# Substitutions in a minibinder against a Micromonospora DUF6188 family protein

The target is a DUF6188 family protein from Micromonospora, or possibly one domain of it.

Target sequence: MSIREPKRGGNHVVVWAAARQIRILGDDLEDPGKHGSMTERVEPTGLIEQTVKWLLPVGDGVVTQLRMDFAFTLIVESWIEIRIETEFSYGAPGAENRFDPSTSVGLAPVLDRHQAQITAGEIRKDGRLTLTFADDAVLVVEPDDQYEAFTVTSLPPPGFRGFRFVAVPGGGLAHWVAERRQ

Starting binder sequence: MEEIPYEEALEIMEEAYEEGRPILTLHGKNPDDYIRLVPMDDGRYLVVERSGDDERAFLVDDLEELRRR

Every structure here is predicted, and every binding outcome is inferred from those structures rather than measured.

## R21L/T25K/R67Y

In comparison to the starting design, which is the current lead, the binder carrying R21L/T25K/R67Y shows a large loss of predicted affinity. In the lead, binder R21 and T25 form backbone hydrogen bonds with target R161 and H175, while R67, in the second helix, rests against target W16. The variant cannot be placed reliably on the target, so the loss cannot be traced to any one substitution.

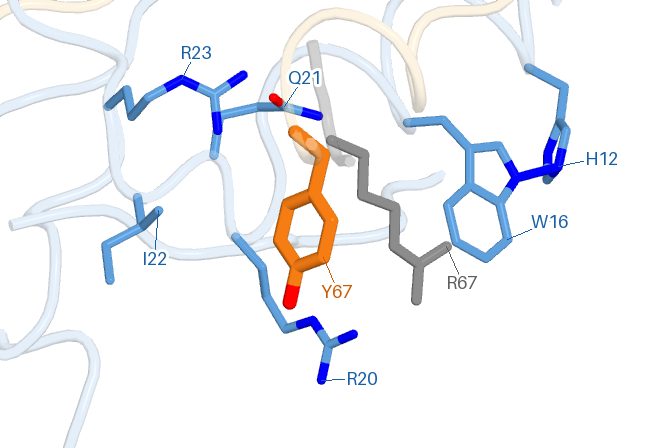
R67Y near target H12, W16 and R20, with the old side chain in gray, the new one in orange and target residues in blue. Each close-up shows one of several predicted models, with close polar atoms joined by dashes; the text follows the consensus of the predictions, so the two can differ.

## E18V/L24M/L26W

In the E18V/L24M/L26W variant, the modelled bond with the target is weaker than in the current lead. Binder V18 retains the contacts of the glutamate with target V42 and R180. On the binder's first strand, however, M24 keeps target W176 but loses A18 and I22, and W26 keeps target A174 but loses V14 and A18. The two leucines bridge a target strand and helix, and their replacements appear to fit that nonpolar space less well.

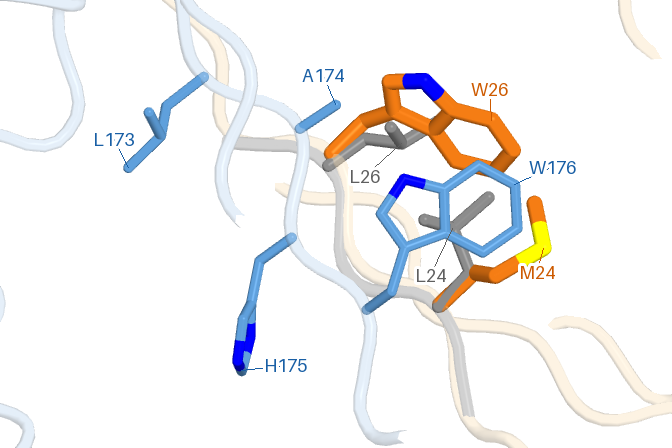
L24M and L26W beside target L173 to W176, with the old binder laid onto the new pose.

## E18T

Computed against the current lead, E18T is flat for binding. Threonine, near the end of the binder's first helix, preserves both the contact with target V42 and the backbone hydrogen bond to target R180, although binder Y17 loses its packing against target R161. The glutamate's charge therefore seems dispensable.

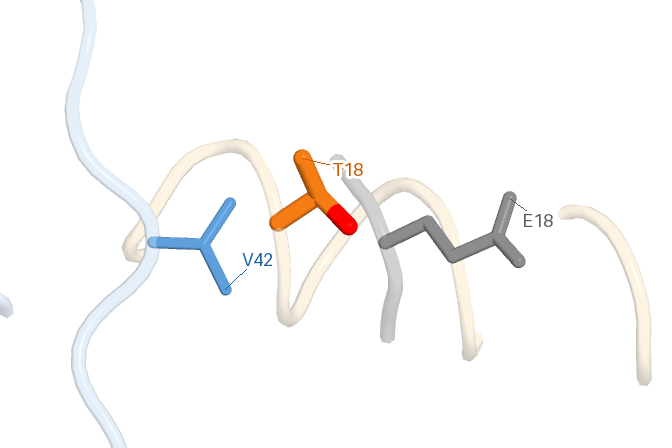
E18T beside target V42.

## Y17R/P22M/H27Y

Relative to the current lead, Y17R/P22M/H27Y is predicted to be highly detrimental to binding. Binder Y17 lies against target V42 and R161 and makes a backbone hydrogen bond to the latter, whereas arginine only grazes them, perhaps repelled by the like charge of R161. Binder M22 contacts target W176 in place of E179. Binder Y27 keeps target K125 and L173 but hydrogen-bonds to target E49 instead of W54, and binder P31 moves from target V52 to K125. The weakened contact at position 17 is a plausible cause, though it is not isolated.

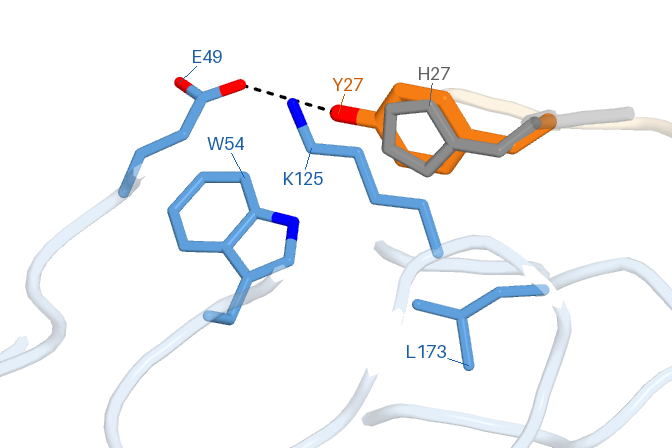
H27Y among target E49, W54, K125 and L173.

## G20D

G20D probably brings a large loss of affinity relative to the current lead, and the prediction yields no dependable complex. Binder G20 sits in the loop after the first helix, where its backbone hydrogen-bonds to target R161 and to the backbone of target R180. An aspartate might seem suited to these arginines, but glycine adopts conformations that other residues tolerate poorly. The turn likely needs that freedom, or simply has no room for a side chain.

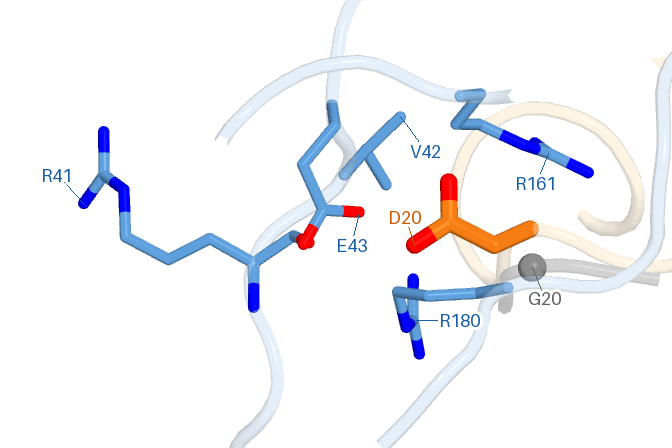
G20D near target V42, R161 and R180, with the variant laid onto the earlier design's pose.

## Y17R/T25I/H27L

Compared with the current lead, the binder carrying Y17R/T25I/H27L shows a steep drop in predicted affinity. No trustworthy pose emerges, so the new contacts are unknown. The binder again loses the tyrosine facing target V42 and R161, and leucine cannot reproduce the hydrogen bond from binder H27 to target W54. Binder position 25 pairs with target H175 through its backbone, leaving the effect of isoleucine unclear.

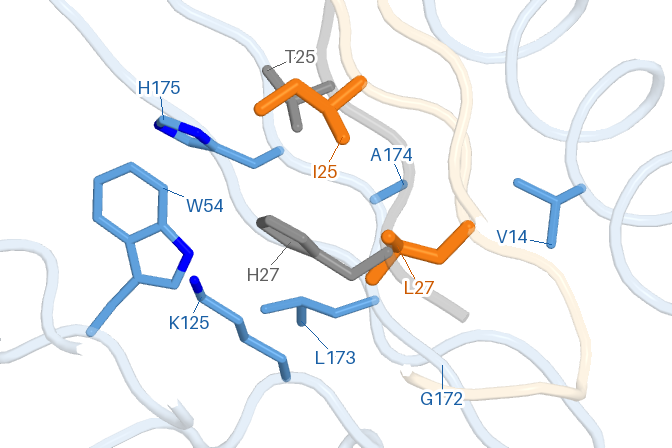
T25I and H27L near target W54, K125 and L173 to H175, with the variant laid onto the earlier design's pose.

## I23T

In the I23T variant, the modelled bond with the target is stronger than in the current lead. At the start of the binder's first strand, threonine keeps the backbone pairing with target V177. The pose shifts, and binder Y17 now also reaches V177. Threonine retains the branching that suits a strand while being smaller and more polar, so it may let the binder settle more favorably. I23T is carried forward in the new lead.

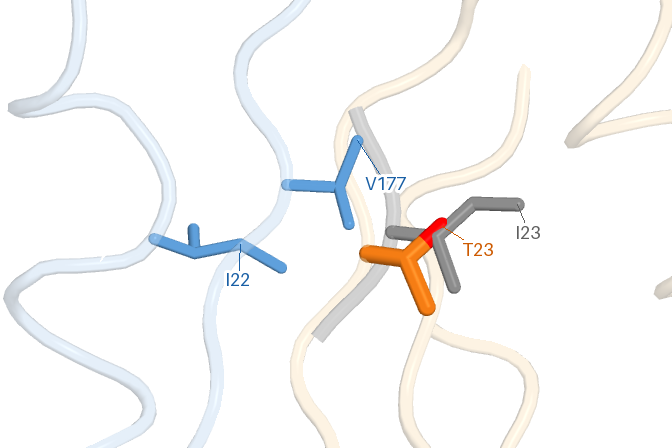
I23T beside target I22 and V177.

## G28L

Computed against the current lead, G28L makes no appreciable difference to binding. Binder G28, in the loop after the first strand, only brushes target K125, D126 and G172. Leucine reaches target N11, and binder Y17 regains contact with target V42. A nonpolar side chain meeting a polar asparagine may offer little, and the lead is unchanged.

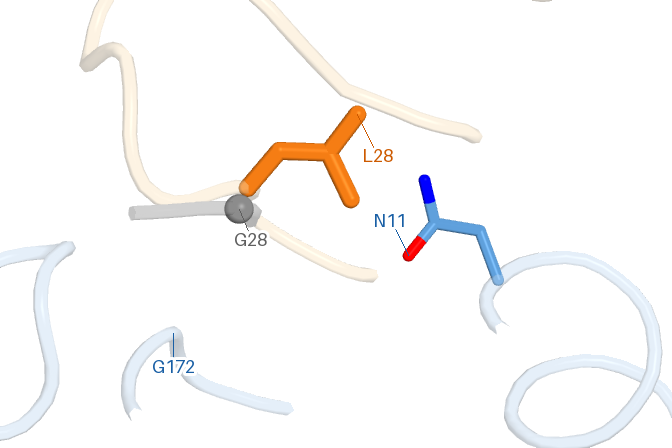
G28L near target N11 and G172.

## P31K

P31K is predicted to be strongly detrimental to binding relative to the current lead. Both proline and lysine contact target V52 from this binder loop, so the contacts do not explain the loss. One possibility is that a long, positively charged side chain is unwelcome near target R124 and K125.

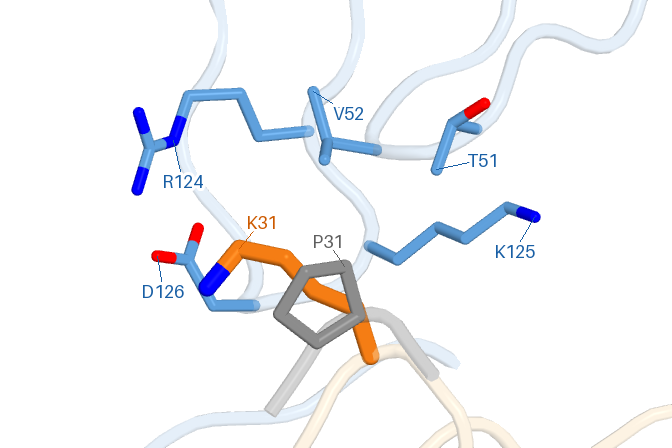
P31K near target V52, R124, K125 and D126.

## H27Y/G28L/P31V

The prediction for H27Y/G28L/P31V is a probable gain in affinity over the current lead. Binder Y27 keeps the histidine's interactions with target W54, K125 and L173, and its larger ring now packs against W54 as well as hydrogen-bonding to it. Binder L28 meets target N11, while V31 adds target K125 and D126 to the existing V52 contact. Elsewhere, binder Y17 picks up target V42, and binder L63 picks up target R20.

Since G28L alone is neutral, the gain plausibly involves position 27, position 31 or the combination. Valine offers a compact, uncharged surface where lysine fares badly, and the earlier loss with H27Y may reflect its accompanying substitutions. All three are carried forward in the new lead.

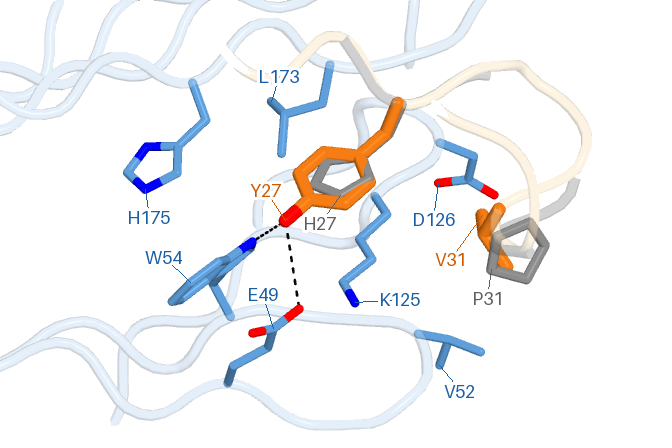
H27Y and P31V among target V52, W54, K125, D126 and L173.

## Y17H/L24I/R69H

In comparison to the current lead, the binder carrying Y17H/L24I/R69H shows a large loss of predicted affinity. Binder H17 retains target V42 but loses R161 and V177. Binder I24 keeps the leucine's contacts and adds target I22, while the terminal H69 touches target H12 without the arginine's hydrogen bond. The bond from binder E19 to target R180 also disappears, as do the contacts of binder P39 and L63 with target I22 and R20. The losses at positions 17 and 69 are the more obvious suspects.

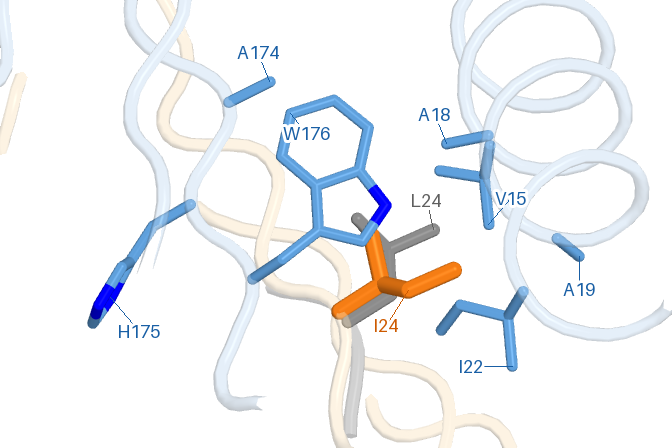
L24I among target A18, A19, I22 and W176.

## Y17R/E64R/R69T

In the Y17R/E64R/R69T variant, the modelled bond with the target is far weaker than in the current lead. Binder R17 retains only a marginal contact with target V42. Binder R64 still lies against target W16 but lacks the glutamate's hydrogen bond, consistent with an indole NH needing an acceptor. The short binder T69 makes no lasting contact in place of the arginine's hold on target H12. The pose shifts, and binder E19, P22 and L24 lose target R180, I22 and A19, respectively.

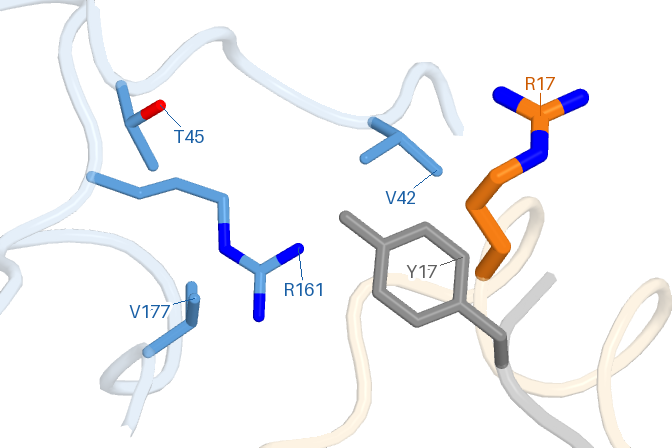
Y17R near target V42, T45, R161 and V177.

## E19K/Y27F/R69Q

Computed against the current lead, E19K/Y27F/R69Q is strongly negative for binding. Binder K19 loses the backbone hydrogen bond to target R180, possibly because it brings a positive charge toward that arginine. Binder F27 preserves the ring packing but has no hydroxyl to bond with target W54, and binder Q69 touches target H12 without a hydrogen bond. Binder Y17 also disengages from target R161 and V177. Each substitution gives up a polar interaction, so none can be singled out.

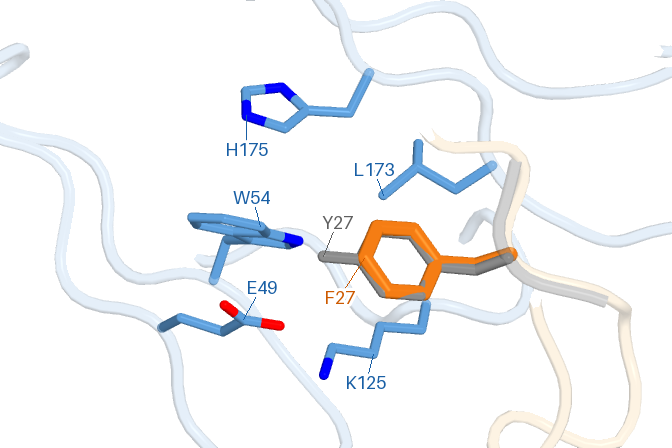
Y27F among target W54, K125 and L173.

## Y17K/T23P/L26Y

Relative to the current lead, Y17K/T23P/L26Y is expected to be severely detrimental to binding, with no reliable arrangement of the complex. On the binder, lysine removes the ring at position 17, and proline at 23 lacks the amide hydrogen used in strand pairing, which could disrupt the link to target V177. Tyrosine may also be too bulky for the space that binder L26 fills among target V14, V15 and A174.

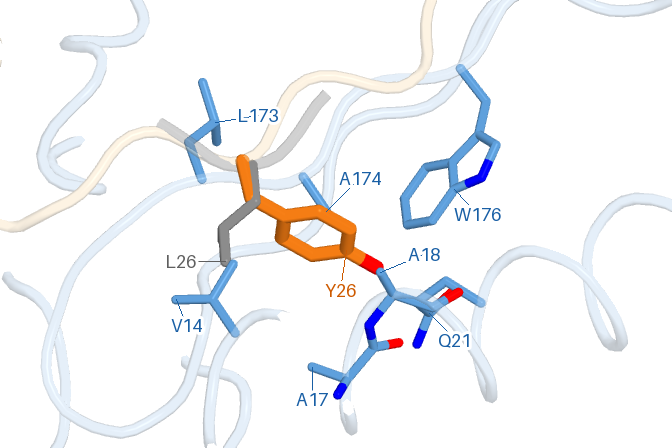
L26Y near target V14, A18, A174 and W176.

## E18R/T25V/R67E

E18R/T25V/R67E probably causes a large loss of affinity, as modelled against the current lead. Binder position 18 is peripheral both before and after, and V25 keeps the backbone pairing with target H175. Binder E67 makes only slight contact with target W16, where arginine can lay its long, cationic side chain against the ring. Binder V31, I35 and E49 also lose their interactions with target V52, N11 and H12, respectively. The weakened tryptophan contact may contribute, but the damage is distributed.

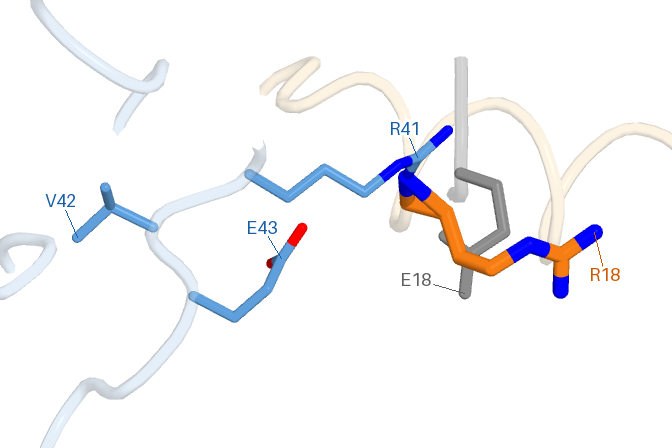
E18R near target R41, V42 and E43.

## P22I

Compared with the current lead, the binder carrying P22I shows a sharp fall in predicted affinity. Isoleucine keeps the proline's contacts with target I22 and E179 and adds target A178. However, binder Y17 loses its packing against target R161, binder E19 its hydrogen bond to target R180, and binder L37 its contact with target A19. Proline probably fixes the loop in a shape that positions its neighbors, which an extra local contact cannot replace.

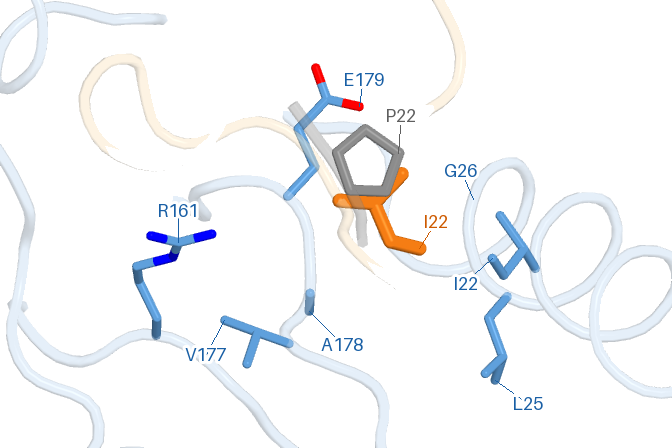
P22I among target I22, A178 and E179.

## The final design

The best design overall carries I23T/H27Y/G28L/P31V. It is predicted to bind far better than the starting design, and its interface is modelled with confidence.

Final binder sequence: MEEIPYEEALEIMEEAYEEGRPTLTLYLKNVDDYIRLVPMDDGRYLVVERSGDDERAFLVDDLEELRRR

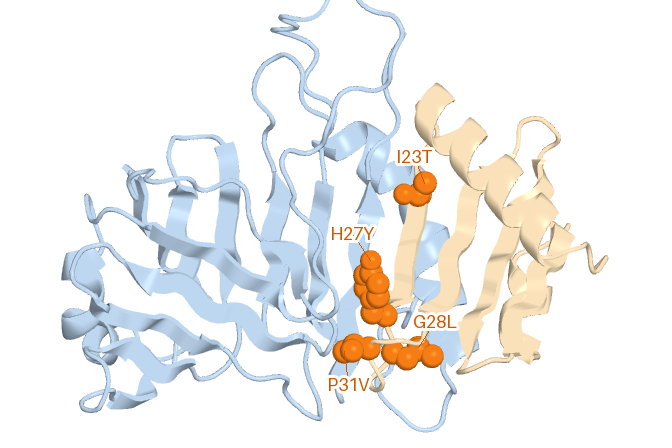
The final complex, with the target in pale blue, the binder in pale orange and the side chains that differ from the start as orange spheres.

## What this target wants from a binder

The predictions favor a binder strand whose backbone pairs with target V177, H175 and L173 through binder positions 23, 25 and 27. Threonine is preferred to isoleucine at 23, and leucines at 24 and 26 suit the nonpolar space between the target's strand and helix. A tyrosine at binder position 27 supplies both a ring and a hydrogen bond for target W54, and is favored together with a small nonpolar residue at 31.

Near target R161 and R180, the models favor retaining binder Y17, E19, G20 and P22. Replacing the glycine with aspartate or the proline with isoleucine is costly on its own, and every variant lacking the tyrosine fares much worse, although always with other substitutions present. Position 18 tolerates threonine, and 28 accepts glycine or leucine. On evidence from combined substitutions, binder E64 and R67 are worth keeping against target W16, as is binder R69 against target H12.

The predictions argue against lysine at binder position 31 and, less directly, against positive charge at 17 or 19, proline in the pairing strand and bulky aromatics at 26. Added contacts appear to count for little when they disturb the loop shape and hydrogen bonds that hold the binder in place.